The surface this nanobody covers on a thiol-disulfide isomerase/thioredoxin from Aeropyrum camini takes in a tyrosine-bearing loop, a short helix with its flanking loops, and part of a strand.

Target: MDGRMTKIVTAKDVKDVLRELDSSKKVVIDFWSPYCKPCEIIDKILLQLIESGECKDMTIIKVNAVETPEAILTFSVLGLPTLILYEDGKEKARFYGAKDVEEIKEMLKC

Starting nanobody: EVQLVESGGGLVQAGGSLRLSCVASGITIDGDLVAWYRQPPGNERDWVATIAGDDIRYADSVKGRFTVSRDNAKNTLYLQMNSLEPEDTATYYCWDLNEPIWGQGTLVTVSS

In silico complex, binder last:
Amino acid sequence: MDGRMTKIVTAKDVKDVLRELDSSKKVVIDFWSPYCKPCEIIDKILLQLIESGECKDMTIIKVNAVETPEAILTFSVLGLPTLILYEDGKEKARFYGAKDVEEIKEMLKC
Amino acid sequence: EVQLVESGGGLVQAGGSLRLSCVASGITIDGDLVAWYRQPPGNERDWVATIAGDDIRYADSVKGRFTVSRDNAKNTLYLQMNSLEPEDTATYYCWDLNEPIWGQGTLVTVSS
Repeated sequence: MDGRMTKIVTAKDVKDVLRELDSSKKVVIDFWSPYCKPCEIIDKILLQLIESGECKDMTIIKVNAVETPEAILTFSVLGLPTLILYEDGKEKARFYGAKDVEEIKEMLKC
Repeated sequence: EVQLVESGGGLVQAGGSLRLSCVASGITIDGDLVAWYRQPPGNERDWVATIAGDDIRYADSVKGRFTVSRDNAKNTLYLQMNSLEPEDTATYYCWDLNEPIWGQGTLVTVSS
């Protein structure tokens, strides 16, 4: 596999997220929790888009809001699920709530 | 209408205790990720504690002094604050992250 595949990273703290924003060209921050049923739908769609090859050359950073509650404040997240797209260290889009596969593809520019 | 209403704030001397309440209406908070945050005067909000199911987490600054509990029959979250210090002075908010709503906040003032 080449080195341009989409990767999934689990953040352990806010510093992990900030580091990735500085080092990667396209980053999607996925705010979720195990107590959030719509989060399960979003995460399944993301995985399907990655495995199918429809969404490439990005880093997906999963942030568990139970484990990393400070990140909620740092990124001004209002609720779960929230996806935030960064390109070249700049926020380009964010979505809250349940989304279908076409909405996610459009947001991520797949 | 969905609301979270905080109460129980007030003036207390250092070393004292207060119990804050967060009453939800229009939603059920059982099973949600709900958190206490606080905003000291003139400063940014700080995370205090989170409860999600049986998972309860505390900021280091309050660990051992503050306790979160939930009464699902009353749809209410509590924050028991013991051994209060002037640095605990803040407006305290509860926040349901599953239903992105904030309460109006309740002011706690701890005098030295």

Structures and binding effects here are all modeled, and none has been tested experimentally. Numbering runs sequentially along each chain, not by an antibody scheme. Every substitution is in the binder, and each mutant is compared with the parent, meaning the best design so far.

P100→E replaces a CDR3 proline resting against target Y96. Should the binder carry it, predicted affinity falls sharply. No reliable bound arrangement emerges, perhaps because a charge sits poorly among the nearby nonpolar groups.

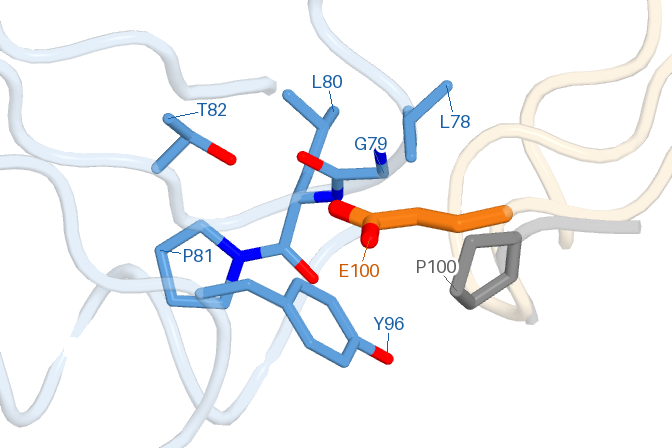
P100→E overlaid on the parent's pose near target L78, G79 and Y96, with the old side chain gray, the new one orange and the target blue. In every panel, a dashed line is a polar contact in that particular model; the text goes by what most predictions agree on, which may be fewer bonds.

N98→S shortens a CDR3 residue that hydrogen-bonds to the backbone of target Y35. Affinity is estimated to be lower than the parent's. Serine only grazes target Y35 and Y96, and is probably too short to make that bond.

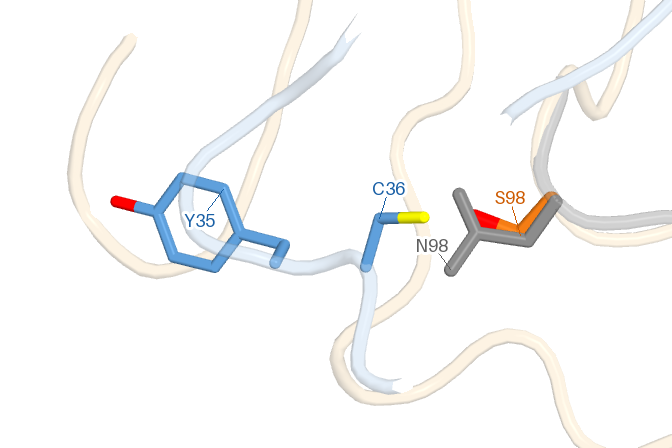
N98→S beside target Y35 and C36.

G53→E adds a side chain where CDR2 just brushes target Y35. The predicted effect on binding is an improvement, so this becomes the parent. Binder E53 and D55 now lie against Y35 and binder R57 against target V66, which plausibly outweighs losing binder A52's backbone hydrogen bond to Y35.

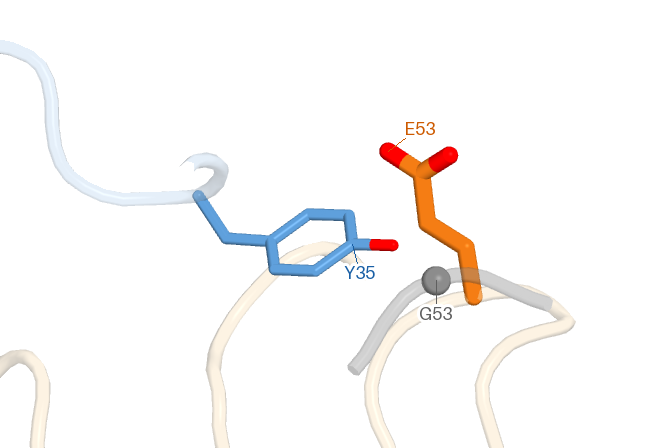
G53→E beside target Y35.

E99→G removes a CDR3 side chain in faint contact with target L78 and Y96. Against the parent, computed binding is a tie, and the parent stays. Glycine makes no lasting contact, while binder P100 picks up target G79. The glutamate apparently contributes little in this design.

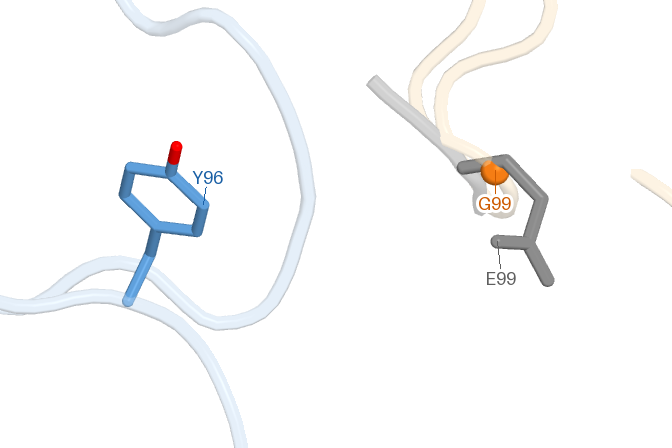
E99→G near target Y96.

I101→L swaps isomers at a CDR3 position with no persistent target contact. The model leaves the interface about as strong, and I101 is retained. Leucine also stays clear of the target, which likely explains the indifference.

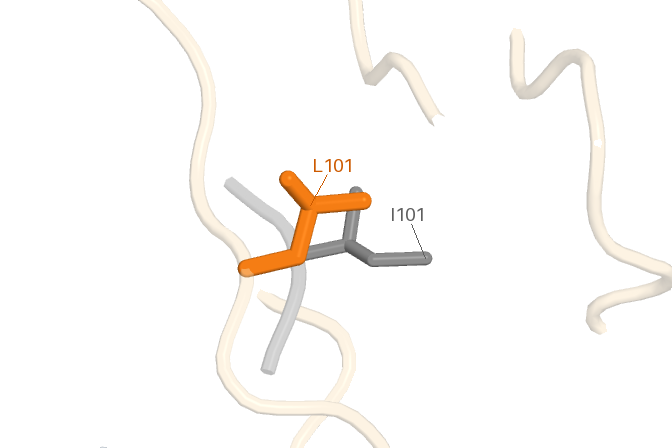
I101→L, with no target residue close enough to draw.

R57→Y/P100→G changes a CDR2 arginine that touches target V66 and salt-bridges to E67, along with the proline, which contacts target L78 and Y96. With both substitutions, affinity is expected to plunge. The model finds no convincing pose. Tyrosine cannot supply the charge pairing, but this mutant cannot separate the two effects.

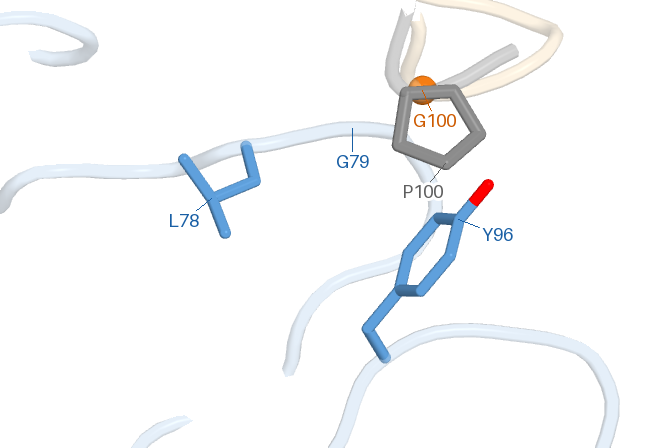
The P100→G part of R57→Y/P100→G, near target L78, G79 and Y96.

R57→Y/N98→W replaces the same arginine and the asparagine bonded to target Y35's backbone. Estimated affinity is far below the parent's. The placement is again uncertain. Two polar links give way to bulky rings, and either change could be responsible.

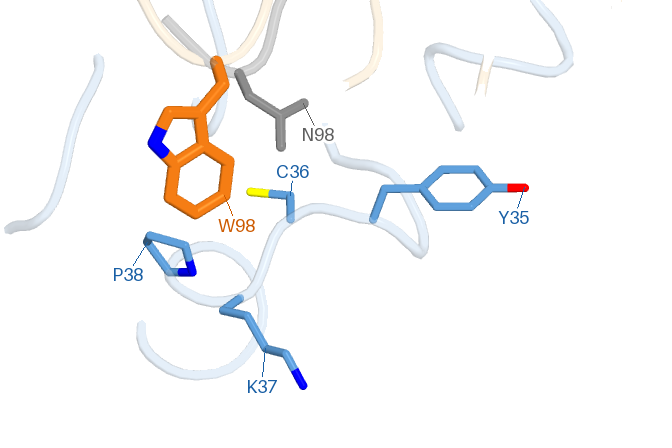
The N98→W part of R57→Y/N98→W, near target Y35, C36, K37 and P38.

W95→M replaces a CDR3 tryptophan that leans on target L78 and hydrogen-bonds to its backbone. The modeled effect is much weaker binding. Methionine holds no stable contact, and binder N98 loses its bond to target Y35, although binder P100 gains target G79. The disturbance seems to spread along CDR3.

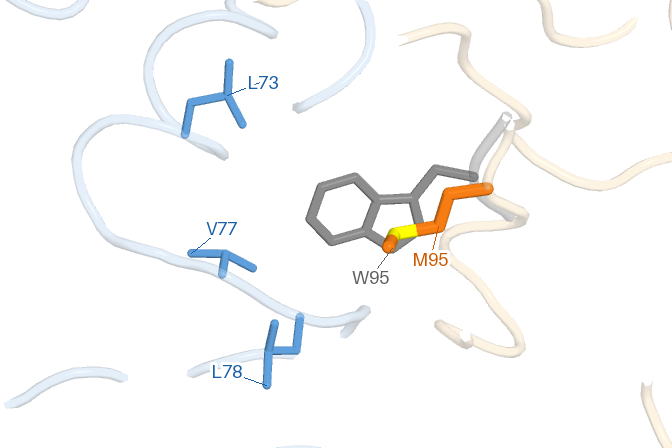
W95→M near target L73, V77 and L78.

V34→L/W95→V changes that tryptophan again, plus a CDR1 valine with no regular target contact. In predicted binding the advantage goes to the mutant, and both substitutions carry forward. Neither new residue keeps hold of the target. However, binder Y37 gains a hydrogen bond to target P69's backbone and contact with I72, which binder L97 gives up, and binder E99's backbone bonds to target Y96. The interface may be reseating, though neither substitution can be credited alone. Since methionine also drops the L78 contacts, that loss alone cannot explain its result.

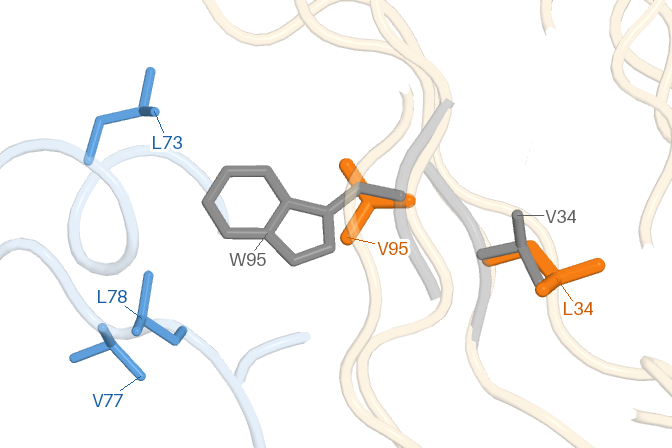
V34→L/W95→V, with target L73, V77 and L78.

L33→M alters a CDR1 leucine sitting against target V66. The model says this weakens the interface. Methionine reaches target A65 as well as V66, but binder Y37 loses its P69 bond and I72 contact, and binder W47 leaves target E70. The longer chain may nudge the framework off the helix.

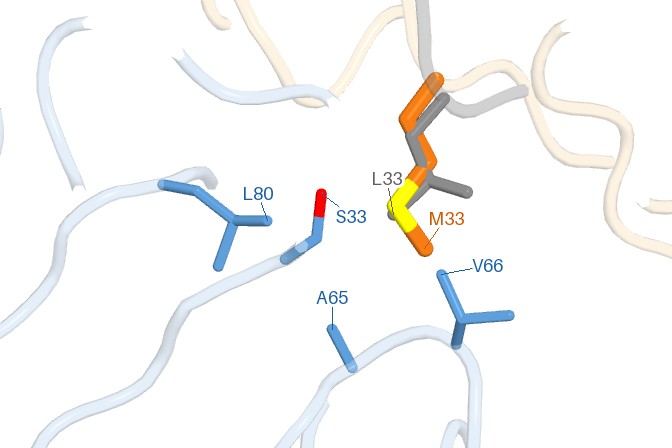
L33→M among target S33, A65, V66 and L80.

R57→F changes only the arginine that contacts target V66 and pairs with E67. If the binder carries it, predicted affinity drops steeply. Phenylalanine keeps V66 but loses the salt bridge, and binder Y37, W47 and D55 lose packing against target I72, E70 and Y35, respectively. This points to the charge as important, consistent with both R57→Y double mutants.

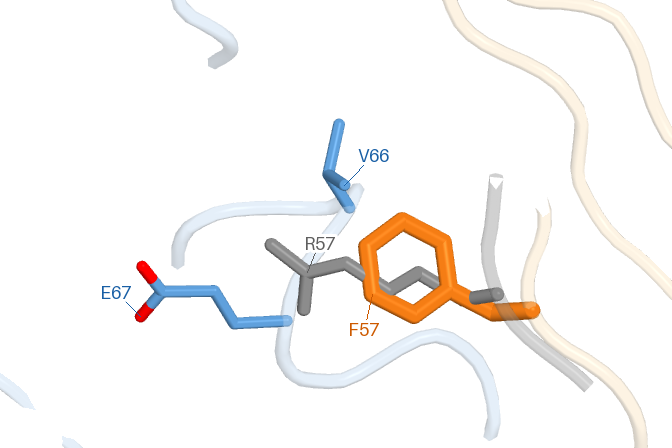
R57→F beside target V66 and E67.

L97→W enlarges a CDR3 leucine that nestles against target L80 and shares a backbone-to-backbone hydrogen bond with it. Affinity is estimated to be much lower than the parent's. No dependable pose appears. The indole is probably too large to let the two backbones meet.

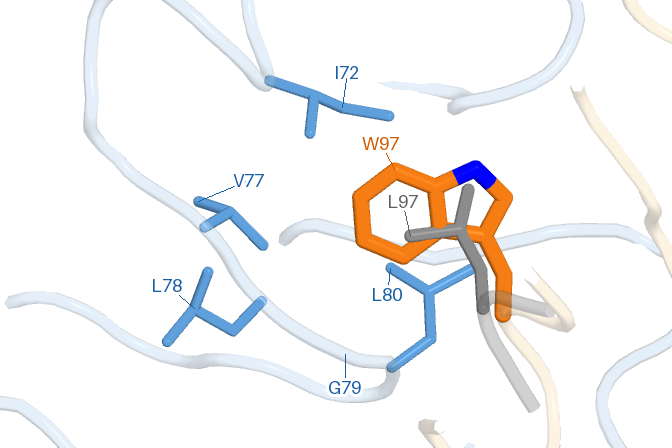
L97→W among target I72, V77, L78, G79 and L80.

D55→S/E99→Y replaces a CDR2 aspartate that touches and hydrogen-bonds to target Y35, and the glutamate whose backbone bonds to target Y96. The computed effect on binding is a large reduction. Serine merely skims target Y35 and V66, and tyrosine skims Y96. Binder E53 leaves Y35 and binder W102 leaves target I72. New hydrogen bonds from binder D54 to Y35 and binder R57 to V66's backbone, plus binder L33 reaching target A65, apparently fail to compensate. Either substitution could drive the loss.

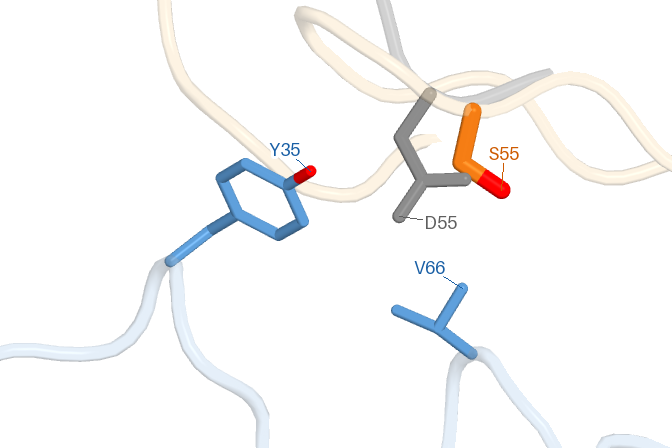
The D55→S part of D55→S/E99→Y, beside target Y35 and V66.

N98→Y puts a ring in place of the asparagine bonded to target Y35's backbone. Predicted binding favors the parent. Tyrosine hydrogen-bonds to target S33 and the P34 backbone and lies against C36. Yet the original bond goes, as do binder A52's packing and D55's hydrogen bond at Y35 and binder Y37's contact with target I72. With serine also weaker, asparagine's particular reach seems to suit this spot.

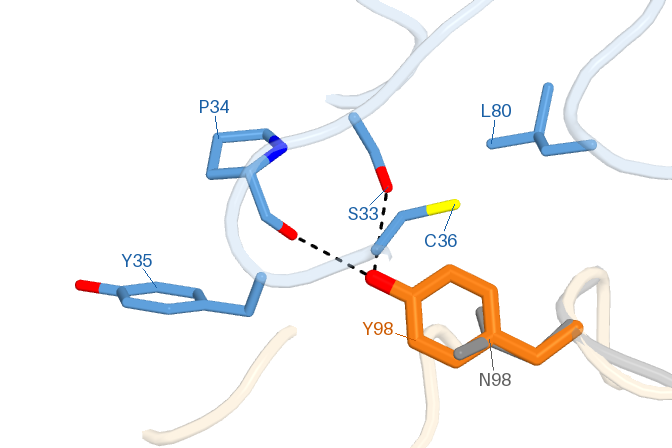
N98→Y among target S33, P34, Y35, C36 and L80.

G31→Q adds a side chain to a CDR1 glycine on the fringe of target Y35. According to the model, the interface weakens. Glutamine is just as marginal, so the contacts offer no explanation.

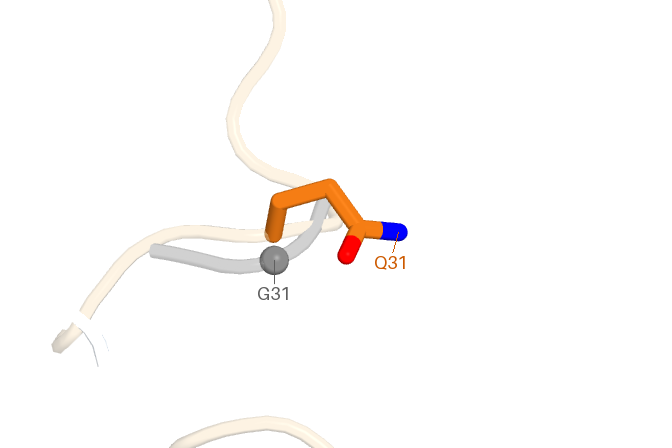
G31→Q, with no target residue near enough to show.

P100→G, now on its own, removes the proline lying against target L78, G79 and Y96. With this substitution, affinity is predicted to rise, and the mutant becomes the parent. Glycine makes only slight contact with those residues, so the gain may come from letting CDR3 relax without adding glutamate's bulk and charge. That casts suspicion on R57→Y in the earlier pairing, although the parent there was different.

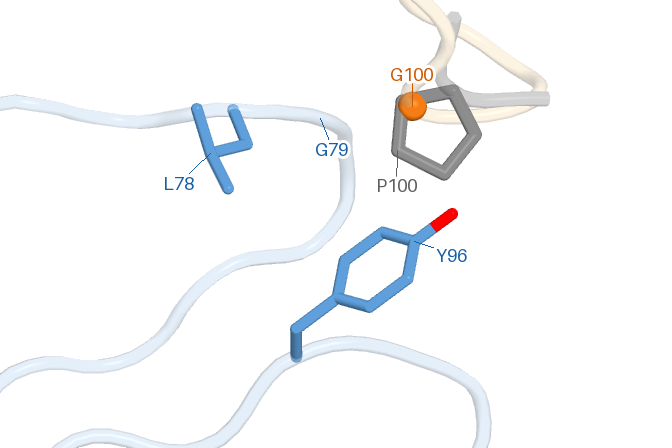
P100→G near target L78, G79 and Y96.

The best design overall is G53→E/V34→L/W95→V/P100→G, with a confidently modeled interface and far better predicted binding than the starting nanobody.

Final sequence: EVQLVESGGGLVQAGGSLRLSCVASGITIDGDLLAWYRQPPGNERDWVATIAEDDIRYADSVKGRFTVSRDNAKNTLYLQMNSLEPEDTATYYCVDLNEGIWGQGTLVTVSS

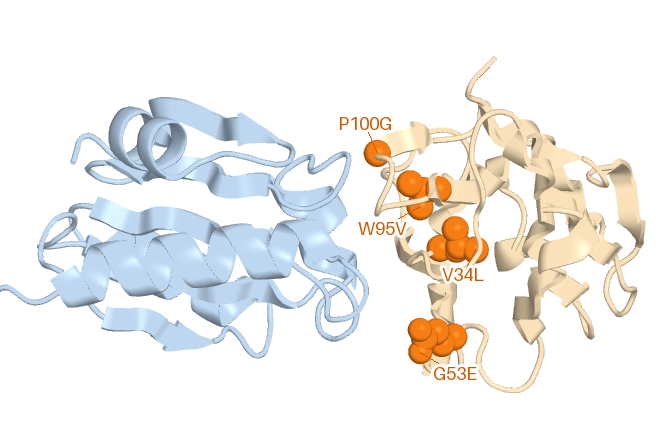
The final complex, with the target pale blue, the binder pale orange and the substituted side chains as orange spheres.

For this target, the predictions favor a positive charge at binder position 57 facing target E67, and leucine-sized side chains at 33 and 97 against target V66 and L80, with room for the backbone bond to L80. Target Y35 is best surrounded by binder A52, E53 and D55, with N98 bonding to its backbone. The framework takes part too: binder Y37, R45, W47 and W102 cover target P69, I72 and L73, and W102 also bonds to the backbone of target L78. Near target Y96, the preferred CDR3 has glycine at 100 and a backbone hydrogen bond from 99. Valine at 95 is supported only together with leucine at 34.

The predictions argue against aromatics at binder positions 57, 97 and 98, serine at 98, methionine at 33 or 95, glutamate at 100, glutamine at 31 and the D55→S/E99→Y pair. They also suggest judging a substitution by the whole interface, since a side chain that gains contacts can cost more elsewhere.